The target is the multifunctional methyltransferase subunit TRM112.

Target sequence: MVRLITHNMLACHVKNCTKDNFPLVFSEVELVERPAPINPDFIKRFLPKLDWKALVDTARSLGDTSLPDTMPENWTDEEIQALHHVLFELHVEEGIMTCRGCGHAYPVANGIPNMLLAEHEVGR

Starting nanobody binder, numbered sequentially along the chain: EVQLVESGGGLVQPGGSLRLSCAASGFTFDEYGMSWVRQAPGKGLEWVATISGLHGTTYYVDSVKGRFTISRDNAKKSLYLQMNSLRAEDTAVYYCARGYAFNPDGEYVGYFKHRGQGTLVTVSS

Here is the predicted structure of the unmutated complex.
């Protein structure tokens, strides 16, 4: 279940991939929409952890244009609902996440990203 | 198997109206966003409109805003496009597609694995 809250925290894990390693770029995506309980207090507390530009660019690349270019300072209920939908209700069921820096592809199948092999192949 | 069947195309004069329908089967319809895309003679695919599965949020390419209305009936597993104030440049084959084809600026950037055979709309005097 790749949700955009998770994607906003993912960077390429290939050893020595440090330039243009975030965000990962989606292609060939099949989105599924599933309801999630809204928690406005959690959303407001989570705002400082978000890379807002990456979130908006990614949501738009997936077809959701509801988020403004700059993070609001005074959130309306409608804006909170839009952010909730983008972060928690859009699920990438199938697709490919590609690193712009090194070109490594992380497939998503049945909602599960394959991140493990890229990271563990290079040791610590 | 995913099946999408478009209908409702035809010949219409400029300023006229048409309503397109798309019957969907083989998947959980209300879990997916649905889109209309079109292809004019000799041109590439153009995204027209998208409606989300969960909340029914609608998105339109600028050239059709105020004239076209996308809608869905999840109980009937059906997608619709009401087209009003039709213009010659709206002449195209219209396809129903599963998923989001997001091109809010009118440029096609979507990926459509599942689309129907299309229905022809001709707007001519």

All structures and binding outcomes here are computed predictions, with no laboratory measurements behind them.

Problem: The starting binder has no reliably modelled pose, so its residues have no assignable contacts. What happens in round 1 with p.Tyr32Trp + p.Phe102Glu, in CDR1 and CDR3 respectively?

Solution: Predicted affinity falls, and the starting design remains the running best. The pose is still uncertain, so contacts cannot explain the result, and neither substitution can be blamed alone.

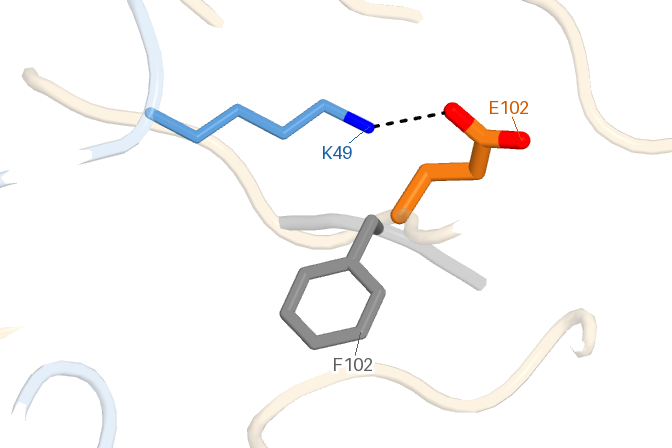
The p.Phe102Glu substitution near target Lys49, with the old binder laid onto the new pose, the old side chain gray, the new one orange and the target blue. Here and below, any dashes link polar atoms that lie close in one sampled model; the description keeps to bonds found in a majority of the models.

Problem: Binder Gly53, in CDR2, likewise has no defined partner. Does p.Gly53Ala change anything in round 2?

Solution: This variant is predicted to bind better and becomes the running best. A credible pose appears, with Ala53 resting against target Glu33 and hydrogen-bonding to it through the binder's backbone. The added methyl may both supply packing and restrain a flexible loop.

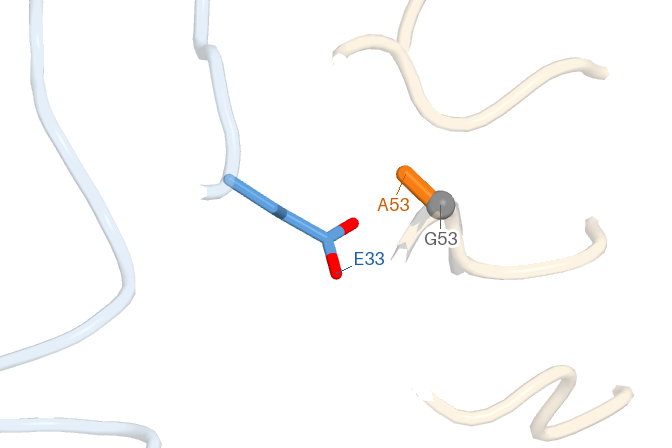
The p.Gly53Ala substitution beside target Glu33.

Problem: In CDR2, binder Leu54 lies against target Glu33, Arg34, Pro35 and Glu89, and its backbone hydrogen-bonds to Glu33. How does p.Leu54Glu fare in round 3?

Solution: Predicted affinity falls sharply, so leucine stays. The variant has no dependable pose, probably because it trades nonpolar packing for a negative charge beside the target's glutamates.

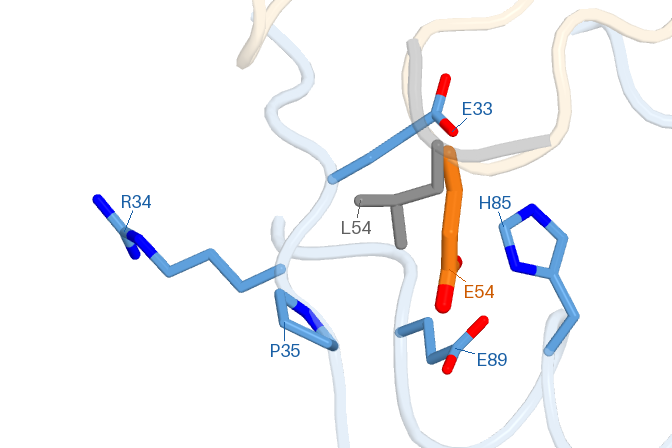
The p.Leu54Glu variant laid onto the earlier pose, with target Glu33, Arg34, Pro35, His85 and Glu89.

Problem: Round 4 returns to binder Ala53, with its packing and backbone hydrogen bond to target Glu33. What does p.Ala53Phe do?

Solution: The design is predicted to bind far worse, and alanine is kept. The binder can no longer be placed reliably, suggesting that this spot has room for a methyl but not a ring.

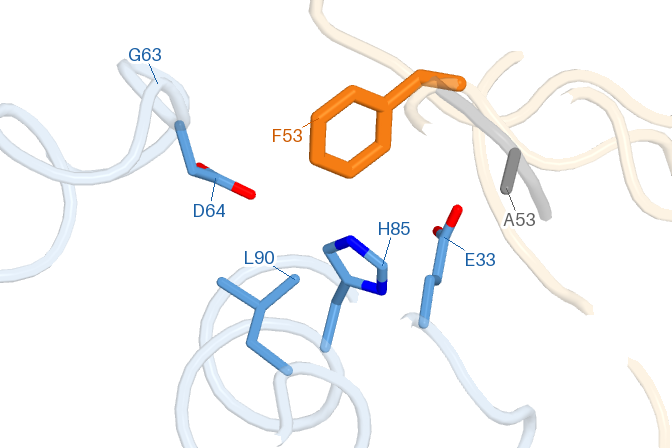
The p.Ala53Phe substitution with target Glu33, Asp64 and His85.

Problem: Binder Tyr59, in CDR2, only grazes target Gly63, Asp64 and Thr65. What follows from p.Tyr59Asn in round 5?

Solution: Predicted affinity is about the same, and the running best stands. Asn59 brushes target Gly63 and Thr65, while binder Leu54 gains contact with target His85. The tyrosine ring seems to contribute little in this design.

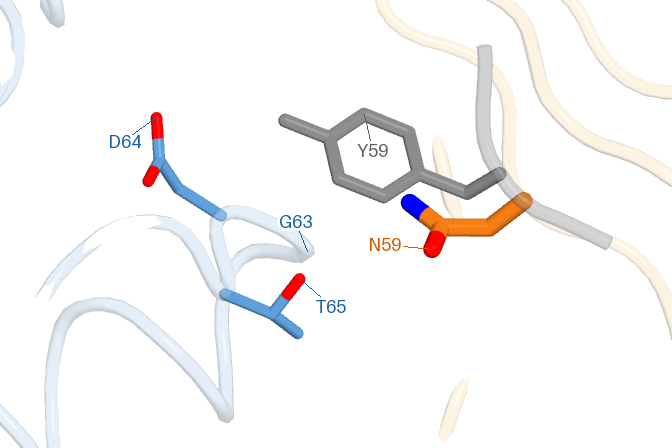
The p.Tyr59Asn substitution near target Gly63, Asp64 and Thr65.

Problem: In the running best, CDR3 residue Phe102 makes no lasting contact with the target. What is the effect of p.Phe102Ile in round 6?

Solution: The variant is predicted to bind worse and is set aside. Its pose becomes uncertain, which direct contacts do not explain. Perhaps an aromatic residue supports the loop's shape better than branched isoleucine does.

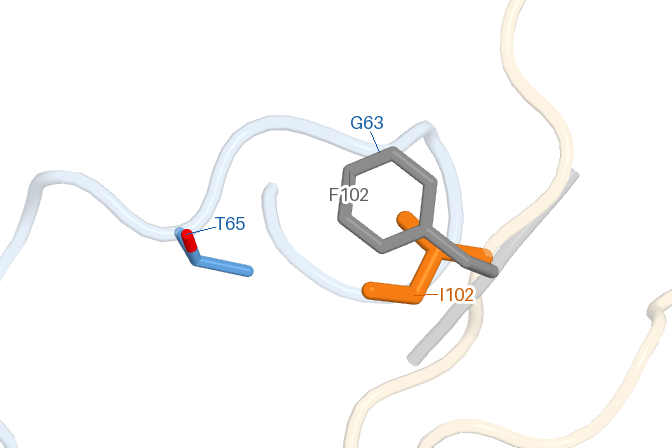
The p.Phe102Ile substitution with target Gly63 and Thr65.

Problem: Binder His55, in CDR2, leans on target His85 and hydrogen-bonds to target Glu89. How does round 7 turn out with p.His55Ile?

Solution: Predicted affinity falls steeply, so histidine remains. No trustworthy pose is found. Isoleucine's side chain cannot donate a hydrogen bond to the target's carboxylate, a likely reason for the loss.

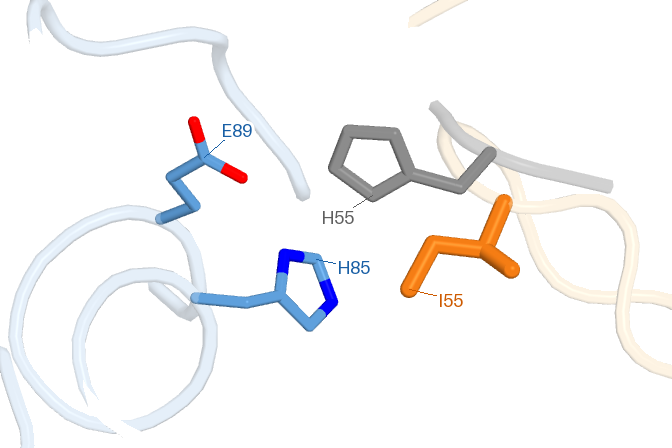
The p.His55Ile substitution with target His85 and Glu89.

Problem: Binder Tyr100, in CDR3, sits against target Leu31 and Gly63 and hydrogen-bonds to target Glu33. What comes of p.Tyr100Arg in round 8?

Solution: Predicted affinity rises greatly, making this the running best. Arg100 forms salt bridges with target Glu33 and Asp64, hydrogen-bonds to the backbone of target Gly63, and packs against those same residues. Elsewhere, binder Leu54 settles against target His85, and binder Tyr59 against target Thr65. A long, positively charged side chain appears well matched to this acidic patch.

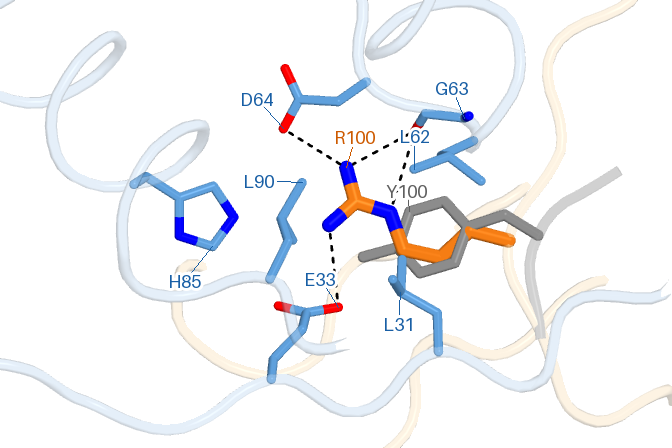
The p.Tyr100Arg substitution among target Leu31, Glu33, Gly63 and Asp64.

Problem: Binder Arg100 now pairs with target Glu33 and Asp64 and bonds to the Gly63 backbone. What does p.Arg100Phe bring in round 9?

Solution: The design is predicted to bind much worse, and arginine is retained. The variant lacks a well-defined pose, presumably because a nonpolar ring offers the acidic patch neither charge nor hydrogen bonds.

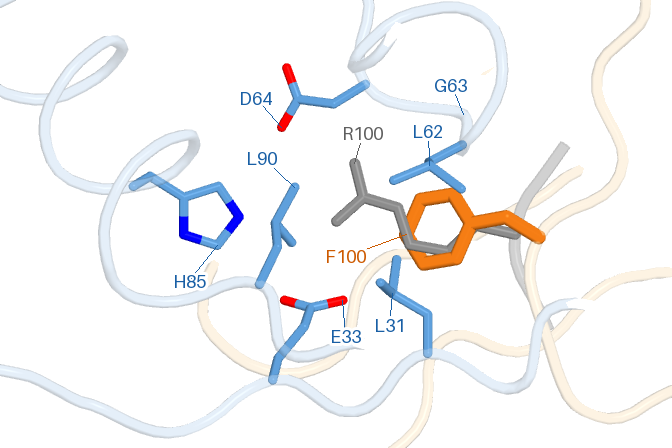
The p.Arg100Phe substitution with target Glu33, Gly63 and Asp64.

Problem: Round 10 starts from the same binder Arg100, in contact with target Glu33, Gly63 and Asp64. How does p.Arg100Ser compare?

Solution: Predicted affinity falls a long way, leaving the running best unchanged. Ser100 only skims target Leu31, Leu62 and Gly63, although binder His55 gains a hydrogen bond to target His85. Serine is polar, but it is uncharged and probably too short to reach the carboxylates.

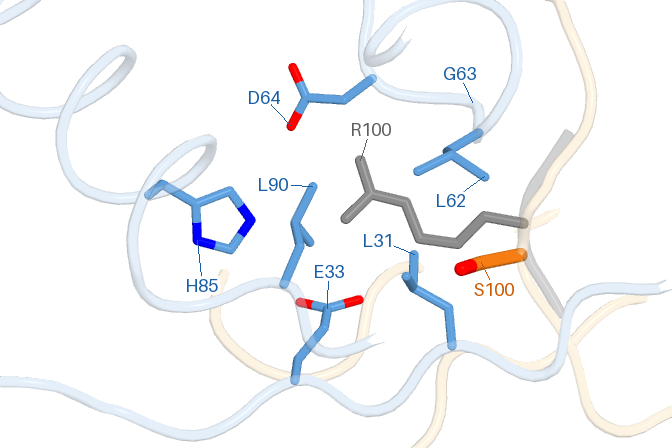
The p.Arg100Ser substitution with target Leu31, Glu33, Leu62, Gly63 and Asp64.

Problem: In round 11, p.Arg100His replaces the binder arginine that bridges target Glu33 and Asp64. What is the result?

Solution: This variant is predicted to bind far worse and is dropped. Its placement on the target is unresolved. Histidine is shorter than arginine and mostly uncharged at neutral pH, so it likely cannot reproduce the salt bridges.

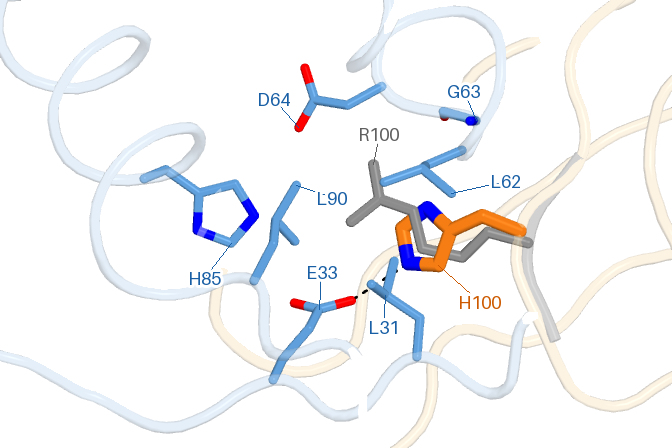
The p.Arg100His substitution with target Glu33, Gly63 and Asp64.

Problem: In the running best, binder Tyr59 packs against target Thr65 and hydrogen-bonds to its backbone, while binder Phe102 now touches target Arg60 and Thr65. What happens with p.Tyr59Val + p.Phe102Tyr in round 12?

Solution: Predicted affinity rises, and both substitutions enter the running best. Val59 and Tyr102 each rest against target Thr65, while the backbone hydrogen bond and the Arg60 contact are gone. These contacts do not explain the gain, and neither substitution can be credited separately.

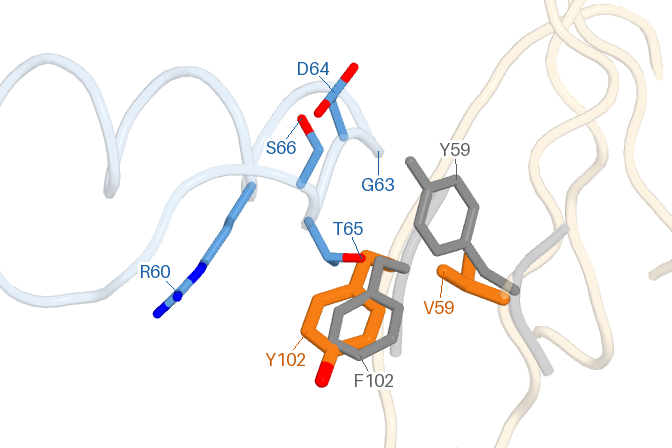
The p.Tyr59Val + p.Phe102Tyr substitutions near target Arg60, Asp64, Thr65 and Ser66.

Problem: Binder His55 still touches target His85 and hydrogen-bonds to target Glu89. Where does p.His55Tyr lead in round 13?

Solution: Predicted affinity holds about level, and the running best keeps histidine. Tyr55 preserves both interactions and adds a hydrogen bond to target Gln81, with no evident benefit. Taken with the isoleucine result, this suggests that the position suits a ring able to donate a hydrogen bond.

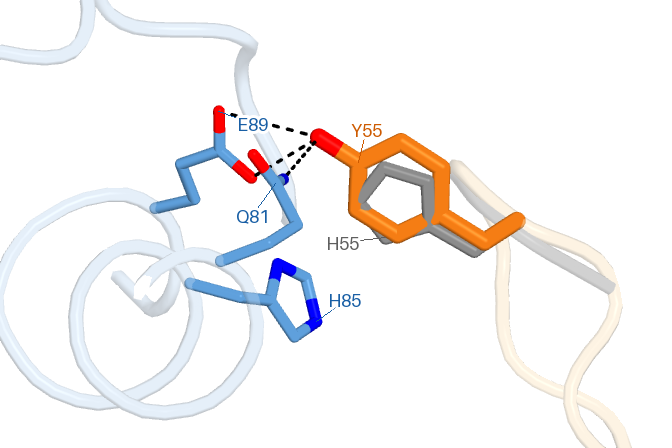
The p.His55Tyr substitution with target Gln81, His85 and Glu89.

Problem: Binder Glu31, in CDR1, touches target Val32, shares a backbone-to-backbone hydrogen bond with target Glu33 and forms a salt bridge with target Arg34. Binder His55 meets target His85 and Glu89 as before. What does p.Glu31Asp + p.His55Tyr yield in round 14?

Solution: The pair is predicted to bind about as well and is not carried forward. Asp31 retains the packing and backbone bond but loses the salt bridge. Tyr55 hydrogen-bonds to target Gln81 and Glu89 and lies against His85 and Glu89. Since p.His55Tyr alone is neutral, the bridge to target Arg34 seems dispensable.

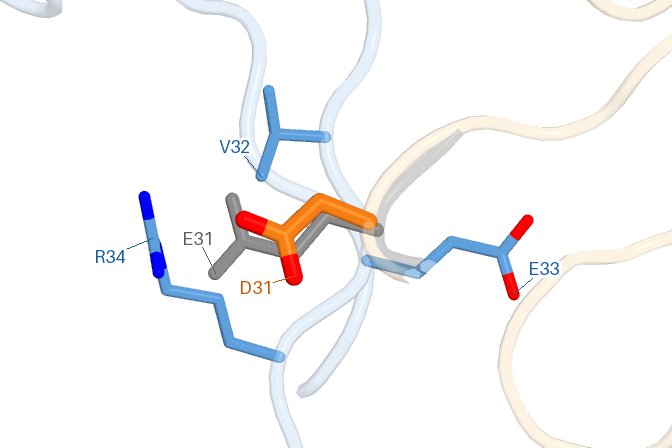
The p.Glu31Asp substitution beside target Val32, Glu33 and Arg34.

Problem: Binder Arg100 engages target Glu33, Gly63 and Asp64, while its CDR3 neighbour Ala101 lightly brushes target Leu62 and Gly63. How does p.Arg100Tyr + p.Ala101Gly perform in round 15?

Solution: Predicted affinity falls heavily, and neither substitution is kept. Tyr100 contacts target Leu31, Glu33 and Gly63 and hydrogen-bonds to Glu33, while Gly101 has no persistent partner. Losing the salt bridges is a plausible cause, consistent with round 8, though glycine's share cannot be separated.

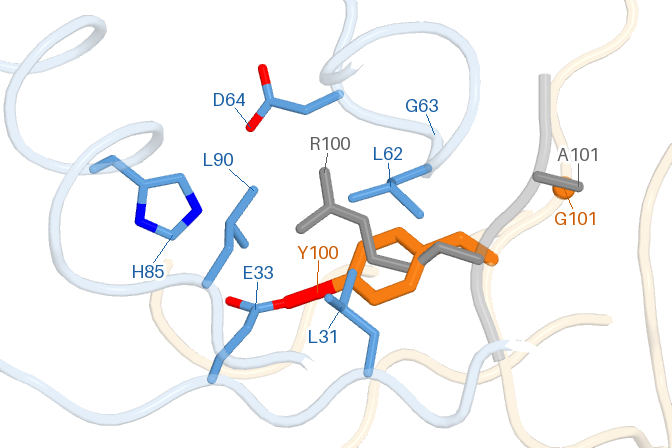
The p.Arg100Tyr + p.Ala101Gly substitutions with target Leu31, Glu33, Leu62, Gly63 and Asp64.

Problem: Binder Glu107, in CDR3, has no consistent target contact. Does reversing its charge with p.Glu107Lys matter in round 16?

Solution: Predicted affinity is essentially unchanged, and glutamate stays. Lys107 finds no stable partner either, so the position is probably too far from the target for its charge to count.

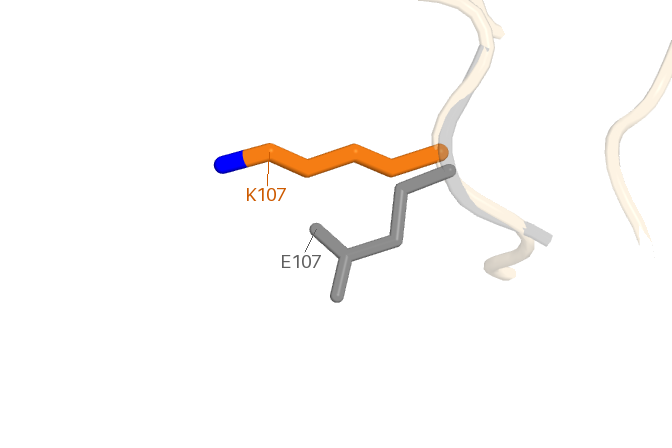
The p.Glu107Lys substitution, with no target residue close enough to draw.

The best design overall comes from round 12 and carries p.Gly53Ala + p.Tyr59Val + p.Tyr100Arg + p.Phe102Tyr. It has a confidently modelled interface and is predicted to bind far better than the starting design.

Final sequence: EVQLVESGGGLVQPGGSLRLSCAASGFTFDEYGMSWVRQAPGKGLEWVATISALHGTTVYVDSVKGRFTISRDNAKKSLYLQMNSLRAEDTAVYYCARGRAYNPDGEYVGYFKHRGQGTLVTVSS

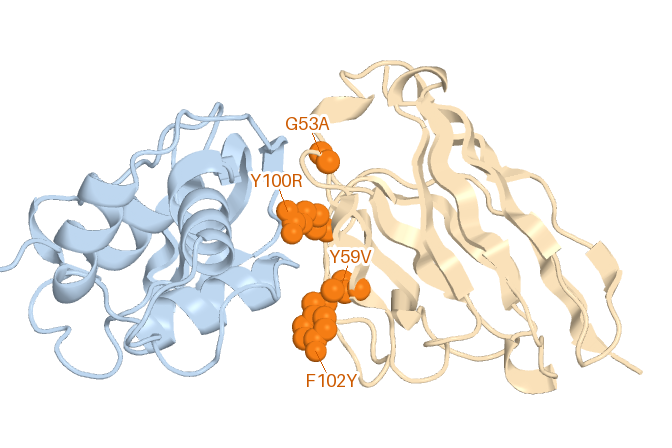
The whole final complex, with the target pale blue, the binder pale orange and side chains that differ from the start as orange spheres.

Against this target, the predictions favor a binder organized around target Glu33. Binder position 100 does best with arginine, which reaches target Glu33 and Asp64, whereas tyrosine, phenylalanine, serine and histidine fall well short. In CDR2, they favor a small alanine at 53, a nonpolar leucine at 54, and a hydrogen-bonding ring, histidine or tyrosine, at 55 facing target His85 and Glu89. Binder Val59 and Tyr102 are favored as a pair against target Thr65.

Binder position 31 pairs its backbone with target Glu33 and appears to accept either acidic residue. Binder Tyr32 against target Val32, Arg98 salt-bridged to target Glu30, and Tyr111 against target Glu28 complete the modelled interface, though none is varied alone. On the binder, the predictions discourage bulk at 53, negative charge at 54, isoleucine at 55 or 102, and giving up arginine at 100.